# Mutations at the interface of a nanobody and a CREG-like domain

The target is a CREG-like beta-barrel domain-containing protein from Hyphomicrobiales.

Target sequence: MGEENASDKAGGPDHAQLARAVLAGARAGTLATLLPDGAPFASLVTVGFDEEGAPLLLLSKLAVHTQNVERDSRASLLLVEPSAQPDRLAESRLSLVGRLVPAAHQEPARERFLASHPEAAGYARFGDFRIFRFQTAHGHLVAGFGRIATIPAERLHLPLPA

Starting nanobody, numbered sequentially along the chain: QVQLQESGGGLVQAGGSLRLSCAKSGRTSGLYSMGWFRQAPGKEREFVAAIRASDGSTNYADSVKGRFTILRDKGMNTAYLQMNSLEPEDTAVYYCAAFPIDGETDEPRLFWGQGTQVTVSS

Predicted complex (target, then binder):
């Protein structure tokens, strides 16, 4: 009982497609980071995506979640597919597990983030804000009809629009 | 929680000047940077100018650089937008916005005023 079947946890083609649909629709998420004593800390963040489909977050150095990931980059990001359904637990959701680190090239990443979140233009270039990139190790999908799978990172990246 | 009230809009001839004010009130527990956005008929809302609460640094859209100046009072409750050399293309509803500094709130949203109309006649 301590090991799970790889086929059950790796997911099939339709699981990866569902996970990518959650990614394509997400505009916000719940970020989990680690406090200095190792306790989990959850916060709401606006989410953009880079050309490889990795999440981008615009974070101030003053924020608790930013100080947390600068000390310990381990993080998780929960994304929920937007739905018209009244039952929130019927919505597909994807937990990304990985690390959150500053984007290597800040200005291109900022431009990508602002393309999908133009409302952030008022604060995105203040000196305390940087773009962080989520380096995904894997995703954990929960979708309707009992579809639950762990999706390896290489199956989560979205093609960029032309 | 945060309430924003704009004033100072109106009709002005091209080449003229106008000054907008935005008063922030309500219960706040943190510092909020302030800014202006505008929406012309048939267009999406666009960024105009912002001023950072902590150090007073400013950002401007390219379309208004050199013509518009954002200022704030020392108490950080009022932001001003001085608009000079106005052009008909500046005609829009101007919205004040307040946006949190991370750390005091973890909310990802901006707070908006109701807007004030600026009309630049040719």
């Amino acid at each position: 009982m301590g090991e799970e079947n790889a086929s059950d946890k790796a997911g099939g083609p339709d699981h990866a497609q569902l996970a990518r649909a959650v990614l394509a629709g997400a505009r916000a998420g719940t970020l989990a980071t680690l406090l200095p004593d190792g306790a989990p800390f959850a916060s709401l963040v606006t989410v953009g995506f880079d050309e490889e489909g990795a999440p981008l977050l615009l974070l101030s150095k003053l924020a608790v979640h930013t100080q947390n990931v600068e000390r310990d980059s381990r993080a998780s990001l929960l994304l929920v597919e937007p739905s018209a359904q009244p039952d929130r637990l019927a919505e597909s959701r994807l937990s990304l597990v990985g690390r959150l680190v500053p984007a290597a090239h800040q200005e291109p990443a900022r431009e990508r983030f602002l393309a999908s979140h133009p409302e952030a233009a008022g604060y995105a270039r203040f000196g305390d804000f940087r773009i962080f990139r989520f380096q995904t190790a894997h995703g954990h999908l929960v979708a309707g009809f009992g579809r639950i799978a762990t999706i390896p990172a290489e199956r989560l990246h979205l093609p960029l629009p032309a | 929680q945060v309430q924003l009230q704009e004033s100072g809009g109106g009709l002005v001839q091209a080449g003229g000047s106008l000054r907008l004010s935005c008063a922030k009130s309500g219960r706040t527990s943190g510092l909020y940077s302030m800014g202006w956005f505008r929406q012309a008929p048939g267009k999406e809302r666009e960024f105009v100018a912002a001023i950072r609460a902590s150090d007073g640094s400013t950002n401007y859209a390219d379309s208004v650089k050199g013509r518009f100046t954002i200022l704030r009072d020392k108490g950080m409750n009022t932001a001003y937008l001085q608009m000079n050399s106005l052009e008909p293309e500046d005609t829009a509803v101007y919205y004040c916005a307040a946006f949190p500094i991370d750390g005091e709130t973890d909310e990802p949203r901006l707070f908006w005023g109701q807007g004030t109309q600026v009309t630049v006649s040719s």

All structures and binding outcomes described here are computed predictions, not measurements.

1. The variant with serine 57 to glutamate and proline 108 to valine is predicted to enhance affinity. In CDR2, Ser57 only grazes target Phe126, whereas Glu57 rests against it and hydrogen-bonds to the backbone of target Gly127. In CDR3, Pro108 lies against target Leu44, while Val108 meets target Tyr123 instead. Either the longer polar side chain or the new nonpolar contact could account for the gain. This variant becomes the parent, the design on which further mutations are made.

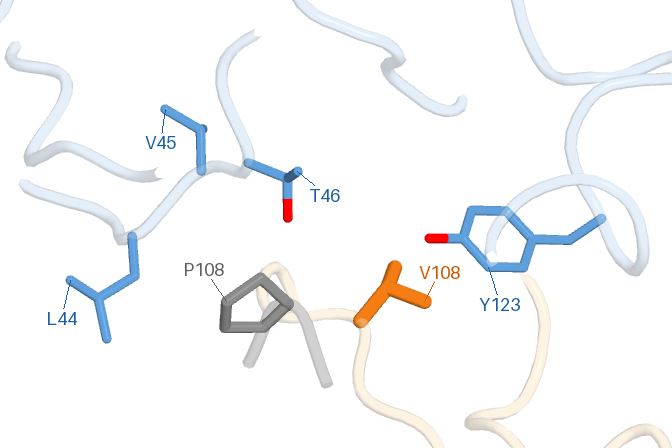
Proline 108 to valine near target Leu44 and Tyr123, with the old side chain in gray, the new one in orange and target residues in blue. The close-ups each come from a single predicted structure, whose polar contacts are dashed; the text goes by what most predictions agree on, which may be fewer bonds.

2. Compared with the parent, the variant with glutamate 57 to tryptophan and phenylalanine 99 to leucine ranks lower for predicted binding. Tryptophan lacks the carboxylate of Glu57, and leucine removes a CDR3 ring that sits against target Gly122, Tyr123 and Phe126. The variant cannot be placed reliably on the target, so any loss of hydrogen bonding or aromatic packing is an inference. The parent is kept.

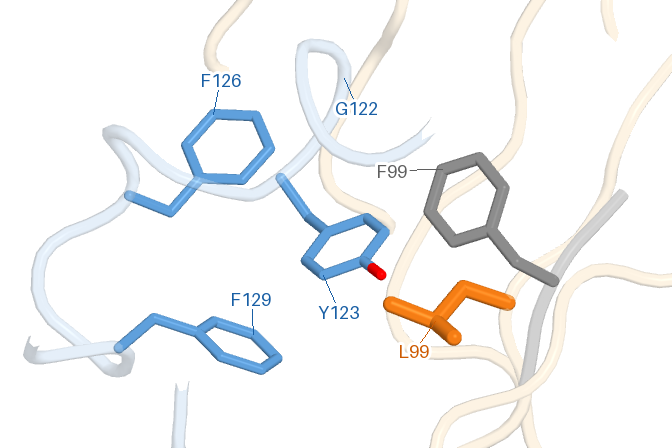
Phenylalanine 99 to leucine, with target Gly122, Tyr123, Phe126 and Phe129.

3. Introduced together, phenylalanine 99 to leucine and valine 108 to proline compromise the computed affinity. Both parent residues touch target Tyr123, so the pair may weaken the packing around that ring, although the new contacts are uncertain. Neither mutation is retained.

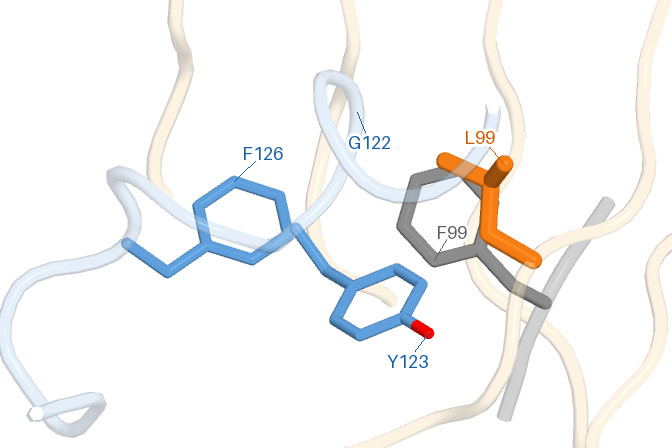
Phenylalanine 99 to leucine, with target Gly122, Tyr123 and Phe126.

4. The variant with serine 33 to threonine and arginine 52 to tyrosine is predicted to bind far worse. Ser33 in CDR1 hardly reaches target Phe126, but Arg52 in CDR2 lies against that ring and forms a salt bridge with target Asp128. No dependable binding geometry emerges for the variant. A neutral tyrosine cannot supply the charge pair, which is a plausible cause, and the parent stands.

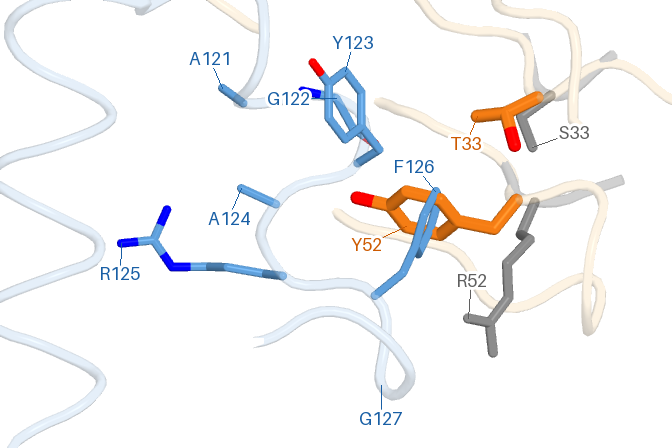
Arginine 52 to tyrosine and serine 33 to threonine, superimposed on the parent's pose near target Gly122, Tyr123 and Phe126.

5. With alanine 50 to leucine and asparagine 59 to tyrosine, modelled binding worsens greatly. In the parent's CDR2, Ala50 sits against Gly122 of a target helix, and Asn59 against Arg125 and Phe126 of the following loop. Glycine allows a close approach, so larger side chains may crowd this surface, but the variant's placement is too uncertain to show a clash. Both mutations are dropped.

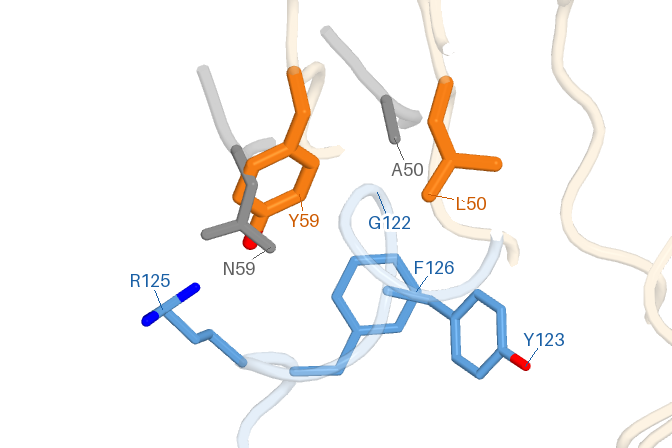
Asparagine 59 to tyrosine and alanine 50 to leucine, with target Gly122, Tyr123, Arg125 and Phe126.

6. The variant with glutamate 57 to phenylalanine and glutamate 107 to lysine is predicted to lower affinity. Phenylalanine has no side-chain group to hydrogen-bond with target Gly127, and lysine reverses the charge of a CDR3 residue that only brushes target Leu44. Without a trustworthy model of the complex, the cause remains open. The parent is unchanged.

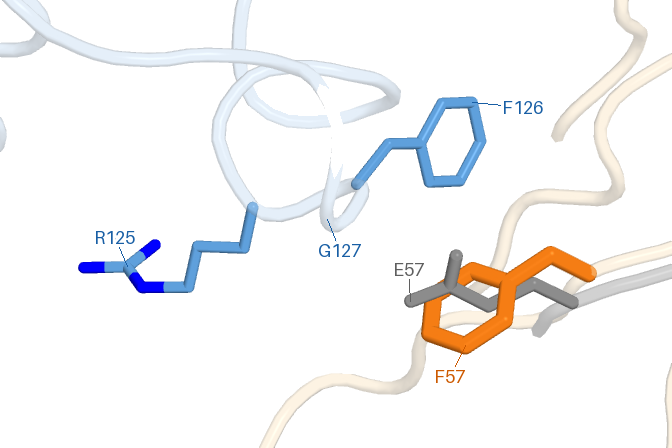
Glutamate 57 to phenylalanine, with target Arg125, Phe126 and Gly127.

7. Set against the parent, the variant with arginine 52 to tryptophan and asparagine 59 to glutamine ranks far lower for predicted binding. Both original residues contact target Phe126, and their replacements cannot be located with confidence. Tryptophan offers a broad ring but no charge for target Asp128, again suggesting that aromatic surface is a poor substitute for the salt bridge. The variant is set aside.

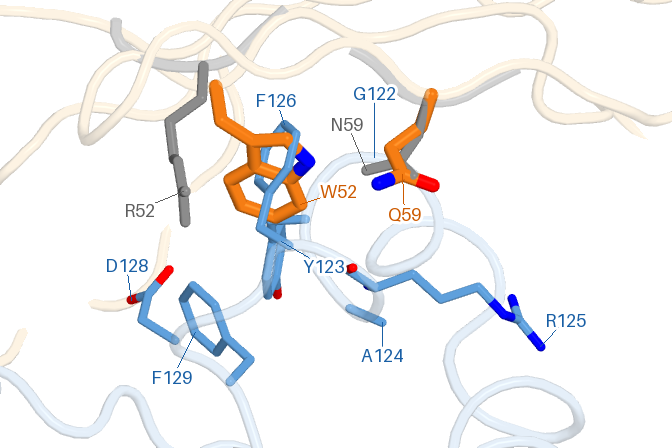
Arginine 52 to tryptophan and asparagine 59 to glutamine, superimposed on the parent's pose near target Arg125, Phe126 and Asp128.

8. Placed in CDR3, glycine 103 to threonine and leucine 110 to isoleucine improve the computed affinity. Thr103 keeps the glycine's faint contact with target Leu62 and Ala63 and extends it to Val64. Leu110 meets target Glu119, while Ile110 also reaches Tyr123. These additions may outweigh the contact lost between binder Asn59 and target Phe126, though neither mutation can be credited alone. Both are carried forward.

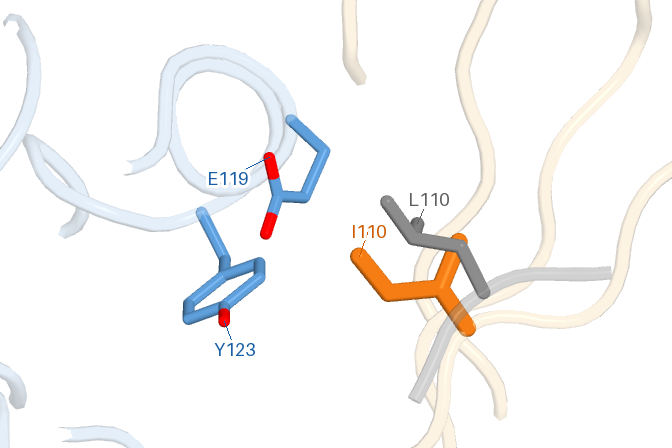
Leucine 110 to isoleucine, with target Glu119 and Tyr123.

9. The variant with arginine 52 to valine and aspartate 106 to threonine is expected to bind far worse. In the parent, Asp106 of CDR3 hydrogen-bonds to the backbone of target Ser60 and touches Ala63 and His65. The variant has no well-defined position on the target, but valine is short and uncharged, so the missing salt bridge from position 52 is again a likely contributor. The parent is retained.

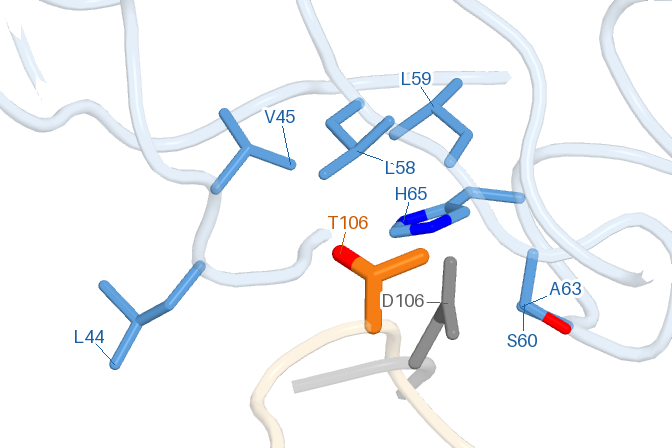
Aspartate 106 to threonine, with target Leu44, Ser60, Ala63 and His65.

10. With aspartate 106 to glycine alone, predicted binding improves. Gly106 gives up the hydrogen bond to target Ser60 and only skims Ala63 and His65, and binder Glu57 loses its bond to target Gly127. However, Tyr32 in CDR1 now settles against target Tyr123 and Phe126 and hydrogen-bonds to Asp128. A smaller, more flexible residue in CDR3 may let CDR1 engage, repaying a local loss elsewhere in the interface. This variant becomes the parent.

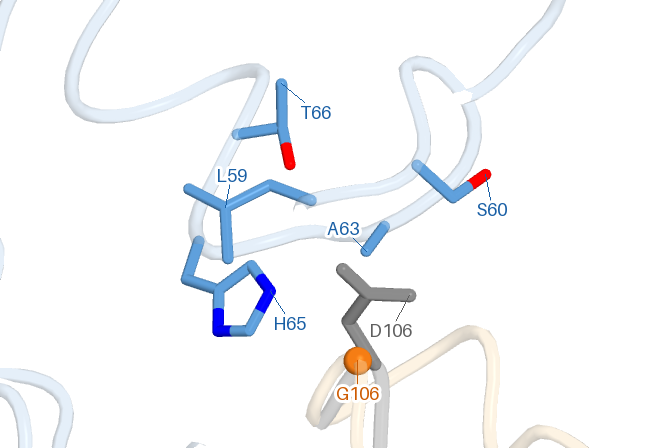
Aspartate 106 to glycine, with target Ser60, Ala63 and His65.

11. The variant with tyrosine 32 to arginine and serine 33 to asparagine is predicted to reduce affinity. Tyr32 contacts target Tyr123, Phe126 and Phe129 while hydrogen-bonding to Asp128, and Ser33 bonds to the backbone of target Gly122. Neither replacement holds a persistent contact. Arginine could in principle pair with target Asp128, but this aromatic patch seems better suited to a ring. Both mutations are discarded.

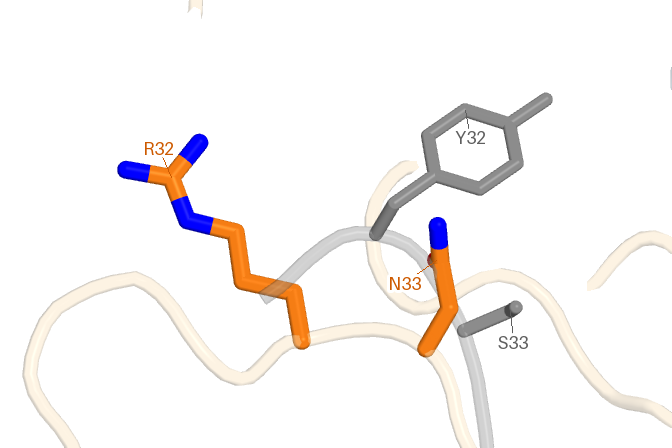
Tyrosine 32 to arginine and serine 33 to asparagine, with the parent superimposed on the new pose and no target residue near enough to draw.

12. Relative to the parent, the arginine 52 to lysine variant ranks lower for predicted binding. Lysine preserves both the contact with target Phe126 and the salt bridge to Asp128. Binder Ser33 even gains a contact with target Phe126, and binder Glu57 recovers its backbone hydrogen bond, so the contacts do not explain the decline. Arginine's flat guanidinium group may fit a neighboring ring and carboxylate better. Arg52 stays.

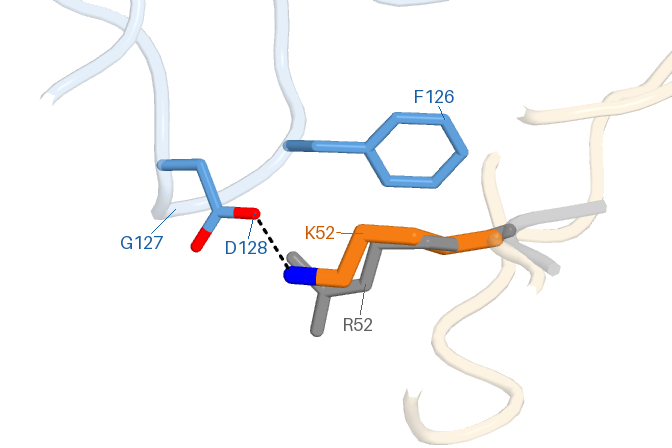
Arginine 52 to lysine, with target Phe126, Gly127 and Asp128.

13. Introduced into the binder, alanine 50 to aspartate and phenylalanine 99 to leucine severely compromise the computed affinity. The nanobody shifts, and both positions leave target Gly122. Asp50 keeps target Phe126 and bonds to the Gly127 backbone, while Leu99 meets target Tyr123, Phe126 and Phe129. Binder Ser33 and Phe37 gain contacts, but Tyr32 loses its packing with target Tyr123 and Phe126 and its bond to Asp128. A charge may be poorly tolerated so close to the helix. The parent is kept.

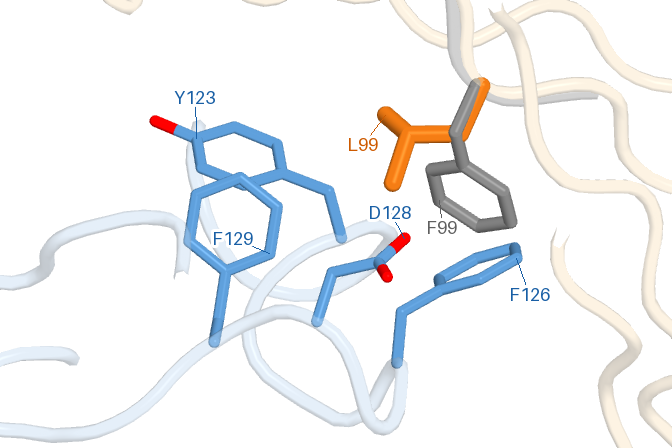
Phenylalanine 99 to leucine, with the parent superimposed on the new pose near target Tyr123, Phe126, Asp128 and Phe129.

14. The variant combining serine 33 to alanine, glutamate 57 to isoleucine, isoleucine 101 to phenylalanine and threonine 105 to serine is predicted to bind better. Where Ile101 scarcely reaches target Ser60 and Phe129, Phe101 lies against Ser60 and Leu62, and binder Thr103 also closes on that leucine. Ile57 maintains the contact with target Phe126. Ala33 and Ser105 touch only lightly, losing their predecessors' hydrogen bonds to target Gly122 and His65, respectively. Added nonpolar packing may outweigh these losses, but the individual effects cannot be separated. All four mutations are adopted.

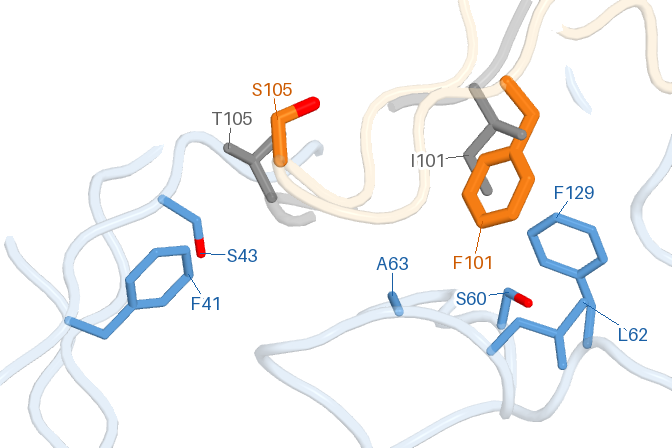
Isoleucine 101 to phenylalanine and threonine 105 to serine, with target Ser43, Ser60, Leu62 and Phe129.

15. With tyrosine 32 to tryptophan and phenylalanine 99 to leucine, modelled binding worsens sharply. Leu99 retains the contacts with target Gly122 and Tyr123, but Trp32 sustains none of those made by Tyr32. Binder Ala50 also loses target Phe126, while binder Phe101 gains target Phe129. The pattern suggests that the bulkier indole fits poorly at position 32, although the leucine may share responsibility. The parent stands.

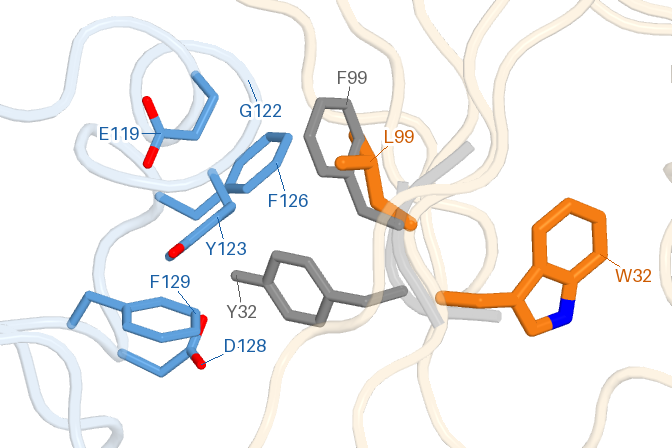
Tyrosine 32 to tryptophan and phenylalanine 99 to leucine, with target Gly122, Tyr123, Phe126, Asp128 and Phe129.

The best design overall is variant 14, which has a confidently modelled interface and is predicted to bind far better than the starting nanobody.

Final sequence: QVQLQESGGGLVQAGGSLRLSCAKSGRTSGLYAMGWFRQAPGKEREFVAAIRASDGITNYADSVKGRFTILRDKGMNTAYLQMNSLEPEDTAVYYCAAFPFDTESGEVRIFWGQGTQVTVSS

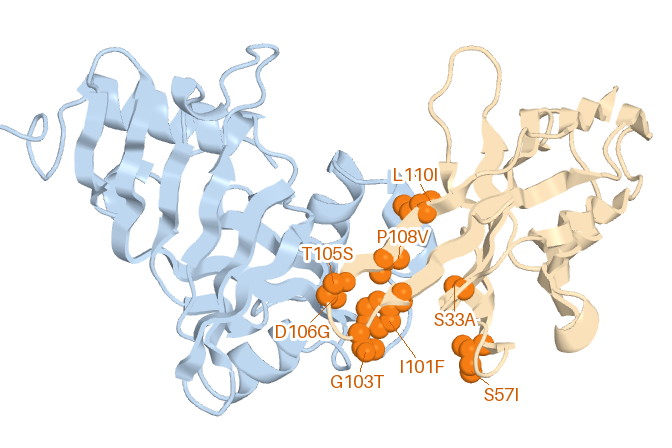
The final complex, with the target in pale blue, the binder in pale orange and side chains that differ from the start as orange spheres.

The predictions favor a binder that covers the target from Glu119 to Phe129, especially Gly122, the rings of Tyr123 and Phe126, and Asp128. Binder Arg52 and Tyr32 each combine packing against this aromatic surface with a polar bond to the aspartate. Around them, a small Ala50 and the rings of Phe37, Phe47 and Phe99 approach target Gly122. Binder Ile57 and Asn59 meet target Phe126, and the branched, nonpolar Val108 and Ile110 meet target Tyr123 and Glu119, respectively.

At a second patch, the favored design places Phe101 and Thr103 against target Leu62, with a main-chain hydrogen bond from Thr103 to target Val64, and has glycine at binder position 106.

The clearest preferences, each isolated by a single mutation, are arginine over lysine at 52 and glycine over aspartate at 106. On the less direct evidence of combined mutations, the predictions disfavor neutral residues at 52, bulk or charge at 50, arginine or tryptophan at 32, aromatic residues at 57 and leucine at 99. They tolerate the loss of some hydrogen bonds when packing grows elsewhere.